The starting design was a nanobody modelled against a bacterial PIN domain-containing protein, with all three complementarity-determining regions (CDRs) resting on a largely helical surface.

Target sequence: MVEVISLVDTNVLIRFLTNDRNPKYKALYSFFDSLEKGDIKAELKLIVLFQTVFVLKSYYEVPKKSIAKALLTILKLKGLKIKDKKIVIRTLELWNTHNIEIVDCYLIACLENDKQHLLYSYDRDFDKHNIRRKEP

Starting nanobody: EVQLVESGGGLVQPGGSLTLSCAASGFDGDFLYTAWYRQAPGKKRELVAGITIVGFAHYMDSVKGRFTISRDNAKNSVYLQMNSLRAEDTAVYYCATFLGAGGGRSFVWGQGTLVTVSS

The two are predicted to dock like this:
């Protein structure tokens, strides 16, 4: 069974967080108000979250800690759904506290409490984390 | 109960300065967006300035260059530095914050702080 749910695009998050190119800012904040209350439900796909990170970091030059704080706060909105939310939250926390790329933080978050599965990687830097690693 | 407390209002001469502050009680999360509004007697409440959690600010035209909005994420506080004050800046100033804490509250408004600019 496929559940169909509304989606949030990167531009919506960017305009909300930067107020750049946002001539209808009242409507946008009303939309986020509806998400907070749970009156509207929408899904944030992981790739959209990562794209938002890239745009804020590279184009808007937002400091990493500010990006992590903003996204962690947005994930608390009642109507905003994201698959594997605990893993995503942990990804942002790891990213905020370590000098590690966000994709690597995601891999660590997926595996750090998993005794059964391992990461196939040549990167020995993963050995510093509570995950199992093996070269293919 | 989330409550916003404005402070820093008062009586000041034209050309003077004031710093308004907005702090939350009963809330240990972060402000996603905070705005200052003002309302003069007999007029509509109007947006003065706003700032997002990532530090981007916007202003109404009549205050650009005179007012600066800022935030202190460690204290979870937002400030409005008002310089070169004019008589037409006289109003009750309100902070409004979009909290995003997942507590079921959207915008929270303070009770206001009076700014009077008079000779």
């Amino acid at each position: 069974m496929v559940e169909v749910i509304s989606l949030v695009d990167t531009n919506v998050l960017i305009r909300f967080l930067t107020n750049d190119r946002n001539p209808k800012y009242k409507a946008l904040y009303s939309f986020f108000d509806s998400l907070e209350k749970g009156d509207i439900k929408a899904e944030l796909k992981l790739i959209v979250l990562f794209q938002t990170v890239f745009v804020l970091k590279s184009y808007y030059e937002v400091p990493k800690k500010s990006i992590a704080k903003a996204l962690l706060t947005i994930l608390k909105l009642k109507g905003l759904k994201i698959k594997d939310k605990k893993i995503v939250i942990r990804t942002l926390e790891l990213w905020n506290t370590h000098n590690i790329e966000i994709v690597d933080c995601y891999l660590i978050a997926c595996l750090e409490n998993d005794k059964q599965h391992l990461l196939y990687s040549y990167d020995r830097d993963f050995d510093k984390h509570n995950i199992r690693r093996k070269e293919p | 109960e989330v409550q916003l407390v404005e402070s820093g209002g008062g009586l000041v001469q034209p050309g003077g300065s004031l710093t308004l502050s907005c702090a939350a009680s009963g809330f240990d999360g972060d402000f996603l967006y905070t705005a200052w509004y003002r309302q003069a007697p007999g007029k509509k409440r109007e947006l003065v300035a706003g700032i997002t959690i990532v530090g981007f600010a916007h202003y109404m035209d009549s205050v650009k260059g005179r007012f600066t909005i800022s935030r202190d994420n460690a204290k979870n506080s937002v400030y409005l530095q008002m310089n070169s004050l004019r008589a037409e800046d006289t109003a009750v100033y309100y902070c409004a914050t979009f909290l995003g804490a997942g507590g079921g509250r959207s915008f929270v408004w303070g009770q206001g702080t009076l700014v009077t600019v008079s000779s």

Residues are numbered sequentially along each chain, not by an antibody scheme. All structures and binding changes were computed rather than measured.

In CDR1, Asp30 formed a salt bridge with target Lys69, Leu32 lay against target Phe16, Thr73 and Ile74, and Tyr33 met target Tyr29. CDR2 covered target residues Leu17 to Asn19, along with Tyr60, Val62, Lys69 and Ala70. In CDR3, Phe98 rested on target Phe16, Phe32 and Asp33, while the loop's backbone hydrogen-bonded to target Glu36.

## Candidate 1

For the Tyr33→Thr/Gly100→Ala/Gly103→Ser variant, predicted binding strength shrank sharply. Previously, binder Tyr33 had touched target Tyr29, and the two CDR3 glycines had adjoined target Glu36. The variant could not be placed reliably, so no single mutation could be blamed, and the starting design was retained.

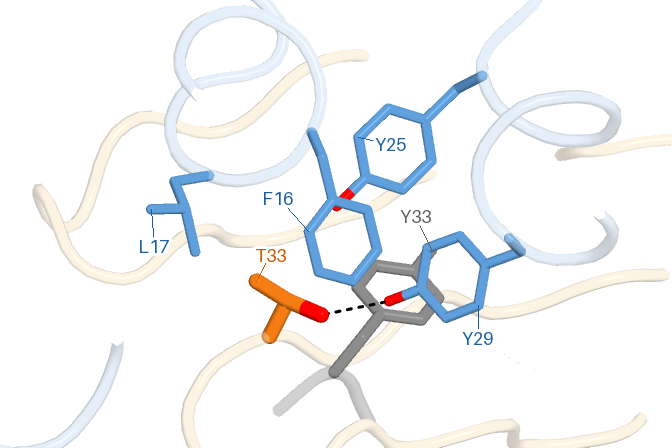
Tyr33→Thr beside target Phe16, Leu17, Tyr25 and Tyr29, with the old side chain gray, the new one orange and target residues blue. Dashes in these pictures mark polar contacts in a single prediction; a bond that most other predictions lack is treated as absent in the text.

## Candidate 2

The Gly100→Ala mutant looked like an improvement in the model. Glycine had only grazed target Glu36, Thr73, Lys76 and Leu77, whereas alanine settled against Thr73 and Leu77, and binder Ala101 gained a backbone hydrogen bond to target Glu36. The added methyl group probably filled a small nonpolar gap and steadied the loop. This became the running best.

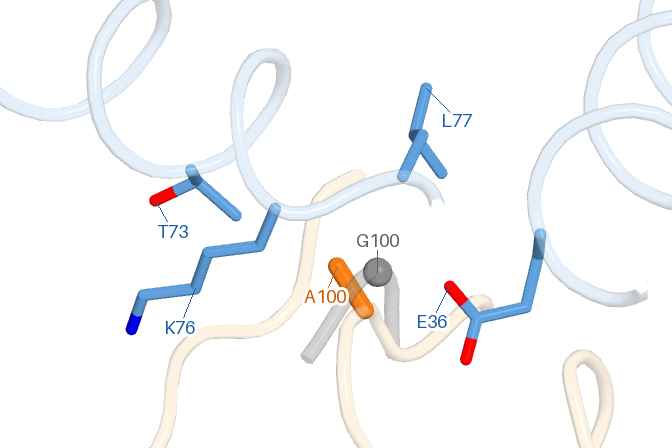
Gly100→Ala with target Glu36, Thr73, Lys76 and Leu77.

## Candidate 3

The predicted consequence of Tyr33→Phe/Val54→Gly/Ser106→Thr was greatly weakened binding, and the set was discarded. It removed a hydroxyl near target Tyr29, deleted the side chain touching target Leu17 and Val62, and added a branch beside target Asp33. Lost hydrophobic packing was a plausible cause, but no dependable complex emerged to support it.

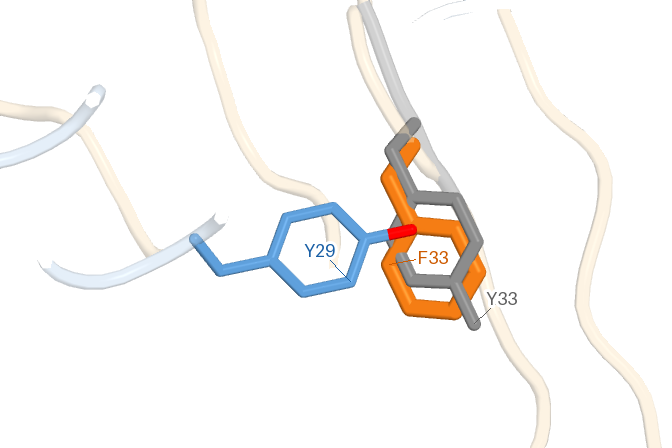
Tyr33→Phe laid onto the earlier design's pose, beside target Tyr29.

## Candidate 4

With Tyr33→Lys/Leu99→Thr/Phe107→Glu, computed binding strength fell. Binder Lys33 hydrogen-bonded to the backbone of target Phe16 and Asn19, Thr99 stayed peripheral, and Glu107 traded packing against target Tyr29 for a salt bridge with target Arg21. Meanwhile, binder His58 lost target Asn19, and binder Phe56 lost target Val62. The new polar bonds apparently did not repay these losses, and none of the mutations was kept.

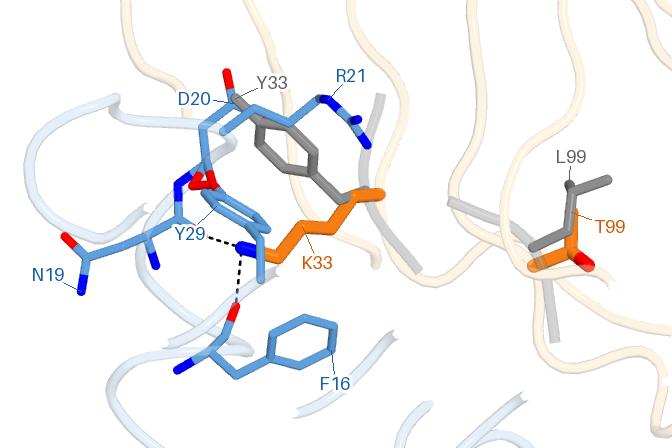
Tyr33→Lys/Leu99→Thr with target Phe16, Asn19, Asp20, Arg21 and Tyr29.

## Candidate 5

The Phe56→Ile mutant looked essentially neutral for predicted binding. In CDR2, isoleucine still met target Thr18 and Tyr60 but no longer reached Val62, and binder Val54 slipped off target Leu17. An aromatic ring thus seemed dispensable here, although the running best kept its phenylalanine.

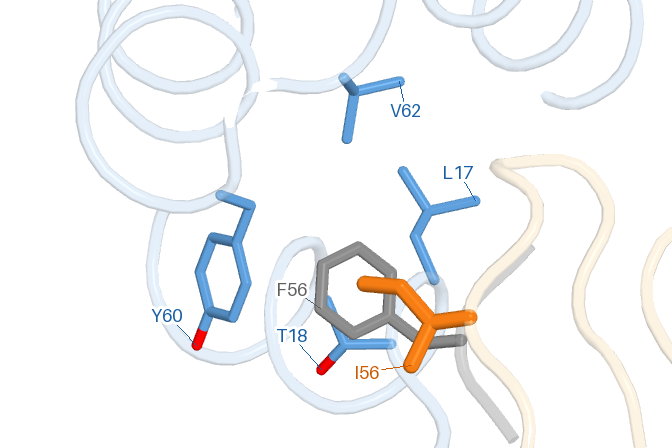
Phe56→Ile with target Leu17, Thr18, Tyr60 and Val62.

## Candidate 6

Phe107→Trp resulted in stronger modelled binding and was carried forward. Both rings at this CDR3 position leaned on target Tyr29, so no change of partner explained the gain. The larger indole may have covered the tyrosine more fully.

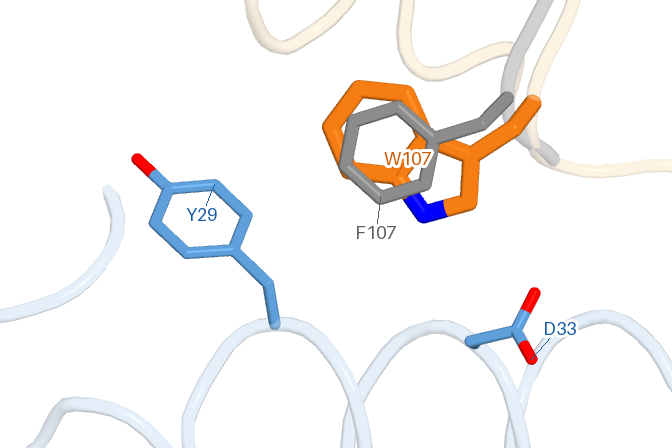
Phe107→Trp with target Tyr29 and Asp33.

## Candidate 7

For the Ile53→Arg/Phe98→Tyr/Leu99→Thr variant, expected binding strength dropped steeply. No credible pose was found, and the set was rejected. Binder Ile53 had lain against target Lys69 and Ala70, where arginine could bring like charges together. Binder Phe98 had met target Phe16, Phe32 and Asp33, perhaps leaving no room for a hydroxyl, while Leu99 had scarcely engaged the target. Their effects could not be separated.

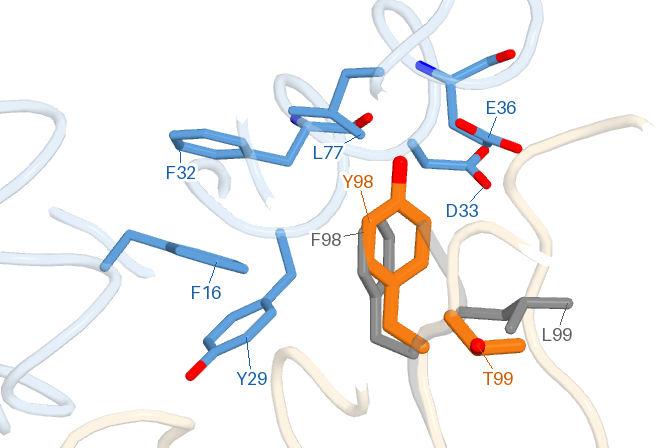
Phe98→Tyr/Leu99→Thr laid onto the earlier design's pose, with target Phe16, Tyr29, Phe32, Asp33, Glu36 and Leu77.

## Candidate 8

The Trp107→Ile mutant looked like a step backward in the prediction. Isoleucine failed to hold target Tyr29 or any other partner, and binder Phe98 lost target Phe16. Since both aromatic residues had reached the tyrosine and glutamate had not, a broad ring seemed to suit this position. Tryptophan stayed.

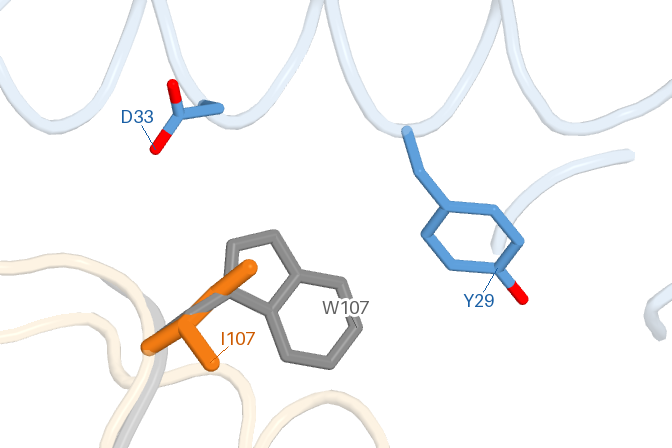
Trp107→Ile with target Tyr29 and Asp33.

## Candidate 9

The computed effect of Ile53→Ser was severely weakened binding, with no trustworthy placement of the nanobody. This CDR2 isoleucine had packed against target Lys69 and Ala70. A small polar serine presumably could not cover the lysine's aliphatic stem and the alanine's methyl group, and isoleucine was retained.

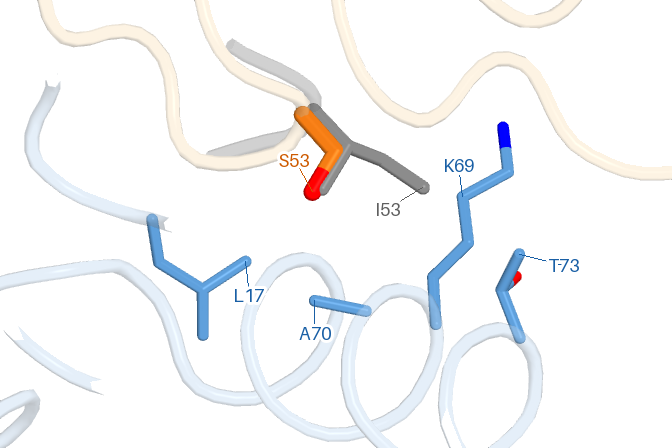
Ile53→Ser laid onto the earlier design's pose, with target Leu17, Lys69, Ala70 and Thr73.

## Candidate 10

With Ser106→Tyr, predicted binding strength declined drastically. The CDR3 serine had hydrogen-bonded to target Asp33 and fitted against both Asp33 and Glu36. Tyrosine merely brushed them, probably because its hydroxyl sat too far from the backbone. New contacts elsewhere, including a salt bridge from binder Asp30 to target Lys76, did not compensate, and serine remained.

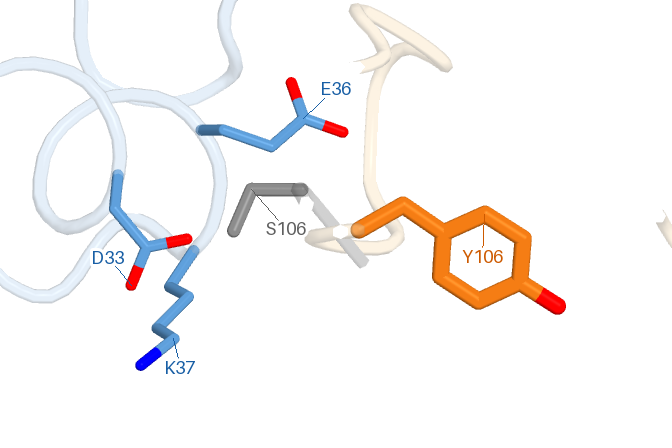
Ser106→Tyr with target Asp33, Glu36 and Lys37.

## Candidate 11

The Thr34→Ser/Val54→Leu/Gly103→Ser mutant appeared to improve modelled binding and became the running best. Binder Leu54 kept valine's contacts with target Leu17 and Val62 and extended to Leu56, Ser66 and Ala70, although binder Ile53 lost target Lys69. Binder Ser34 made no lasting contact, and Ser103 preserved the backbone bond to target Glu36. Better filling of a hydrophobic hollow was the likeliest explanation, though this candidate did not isolate it.

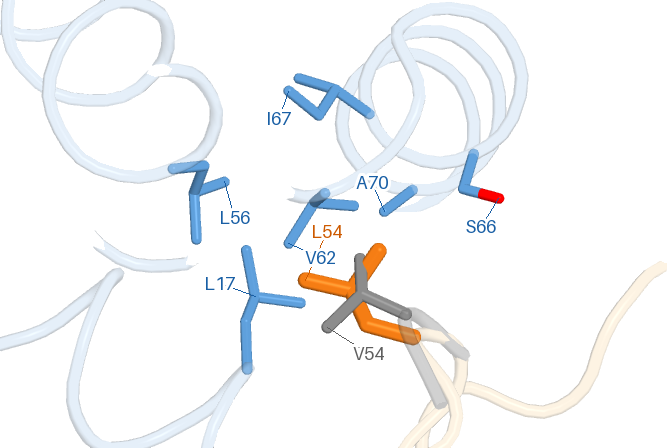
Val54→Leu with target Leu17, Leu56, Val62, Ser66, Ile67 and Ala70.

## Candidate 12

The predicted consequence of Tyr33→Gln/Thr52→Ser/Leu99→Glu was strengthened binding, and all three were adopted. Binder Gln33 still touched target Tyr29, but also packed against Phe16 and hydrogen-bonded to its backbone and to target Asn19. Binder Ser52 kept the bond to the backbone of target Leu17, Glu99 remained marginal, and His58 gained a hydrogen bond to target Tyr29. Glutamine's amide, both donor and acceptor, may have suited this partly polar site, but the gain belonged to the set.

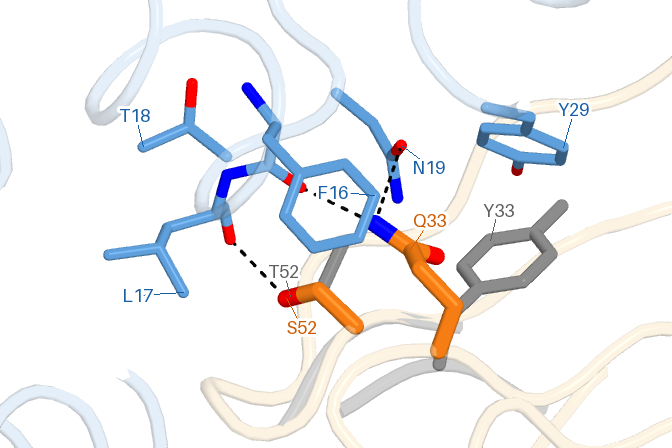
Tyr33→Gln/Thr52→Ser with target Phe16, Leu17, Thr18, Asn19 and Tyr29.

## Candidate 13

For the Leu32→Phe/Ala100→Gly/Gly104→Pro variant, computed binding strength shrank greatly, leaving the running best unchanged. Binder Phe32 reached target Leu17 and Ala70, but both it and Gly100 gave up target Leu77. Binder Pro104, lacking an amide hydrogen, lost glycine's backbone bond to target Glu36. Any of these changes could have contributed.

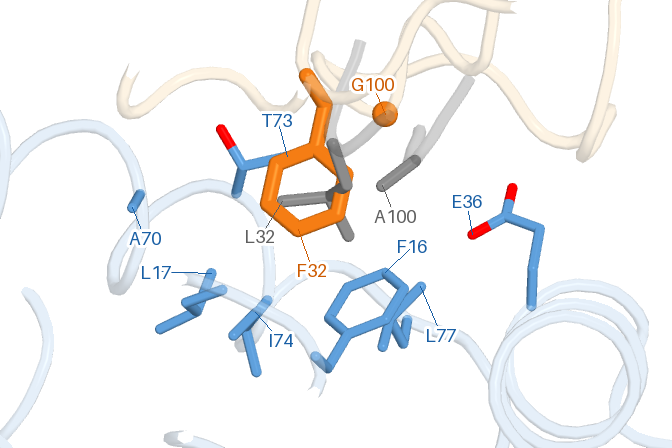
Leu32→Phe/Ala100→Gly with target Phe16, Leu17, Glu36, Ala70, Thr73, Ile74 and Leu77.

## Candidate 14

The Gly102→Lys mutant looked like a large step backward in the model and was dropped. Glycine's backbone had bonded to target Glu36 and to the backbone of target Lys76. Lysine held neither, and binder Ser103 and Gly104 also released Glu36. The CDR3 turn probably depended on a conformation or tight fit available to glycine.

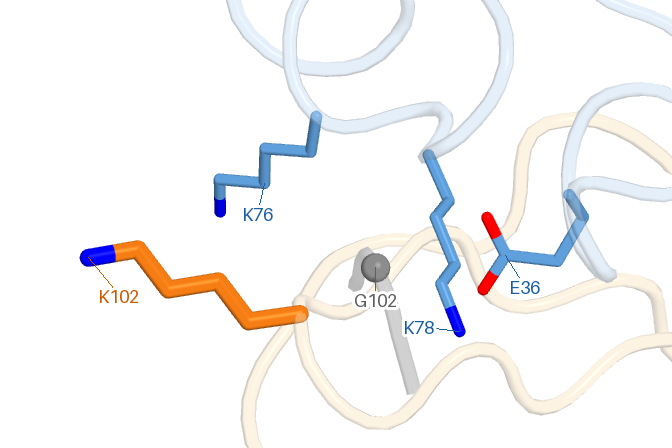
Gly102→Lys with target Glu36, Lys76 and Lys78.

## Candidate 15

Leu32→Phe alone led to much weaker predicted binding. Leucine had nestled among target Phe16, Thr73, Ile74 and Leu77, whereas phenylalanine made no persistent contact, and binder His58 lost its bond to target Tyr29. The ring had found contacts in candidate 13, yet both variants fared badly, suggesting that it was hard to accommodate without disturbing the interface. Leucine was kept.

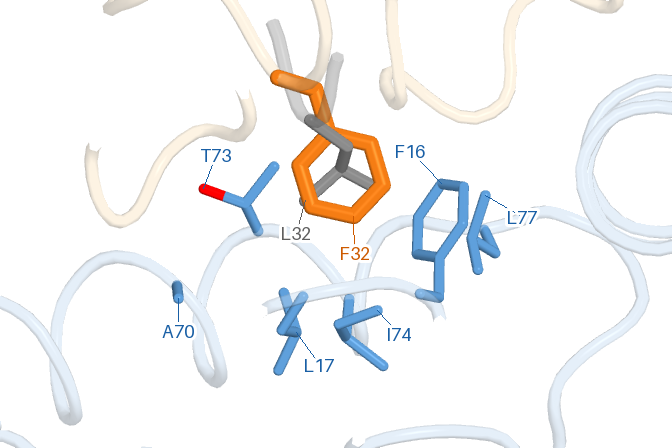
Leu32→Phe with target Phe16, Leu17, Ala70, Thr73, Ile74 and Leu77.

## Candidate 16

With the reversion Leu54→Val, expected binding strength fell sharply. Valine left the hollow around target Leu56 and Val62 and touched only Thr18. The nanobody shifted, breaking the salt bridge from its Asp30 to target Lys69 and drawing its Leu32 off target Phe16 and Thr73. Valine had been tolerated in earlier designs, but here leucine's reach appeared to anchor the pose, and it stayed.

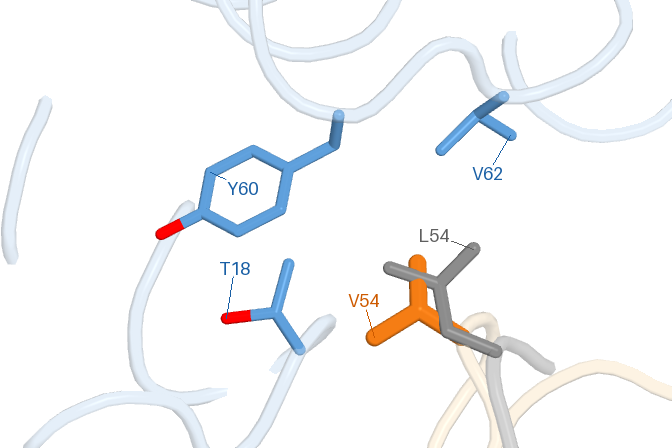
Leu54→Val with the old binder laid onto the new pose, beside target Thr18, Tyr60 and Val62.

## The resulting design

Candidate 12 was the best overall, with a confidently modelled interface and far better predicted binding than the start. It carried Tyr33→Gln/Thr34→Ser/Thr52→Ser/Val54→Leu/Leu99→Glu/Gly100→Ala/Gly103→Ser/Phe107→Trp.

Final nanobody: EVQLVESGGGLVQPGGSLTLSCAASGFDGDFLQSAWYRQAPGKKRELVAGISILGFAHYMDSVKGRFTISRDNAKNSVYLQMNSLRAEDTAVYYCATFEAAGSGRSWVWGQGTLVTVSS

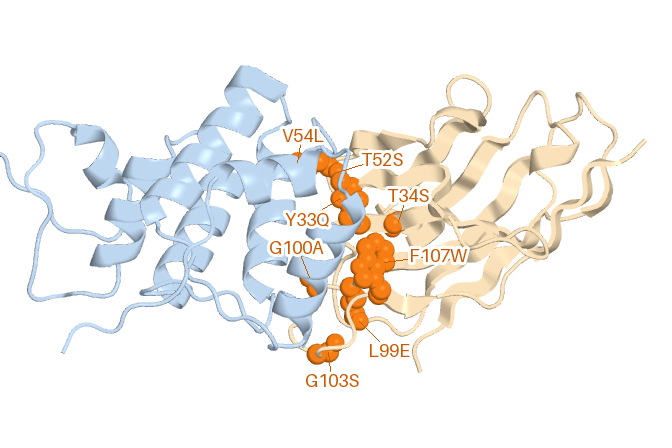
The final complex, with the target pale blue, the binder pale orange and side chains that differ from the start as orange spheres.

Against this target, the predictions favored closely fitted aliphatic side chains on the binder: Leu32 against target Phe16 and Ile74, Ile53 over target Lys69 and Ala70, Leu54 between target Leu17 and Val62, and Ala100 on target Leu77. They also favored an aromatic ring at binder position 107, preferably tryptophan, on target Tyr29. The preferred polar contacts came from binder Ser106 at target Asp33, a glycine-rich CDR3 backbone around target Glu36 and, less certainly, binder Gln33 at target Phe16 and Asn19. Binder Asp30 and Phe98 kept their places in the interface but were never tested singly, while position 56 tolerated isoleucine. The predictions argued against bulkier residues at binder positions 32, 102 and 106, shorter ones at 53 and 54, and loss of the ring at 107.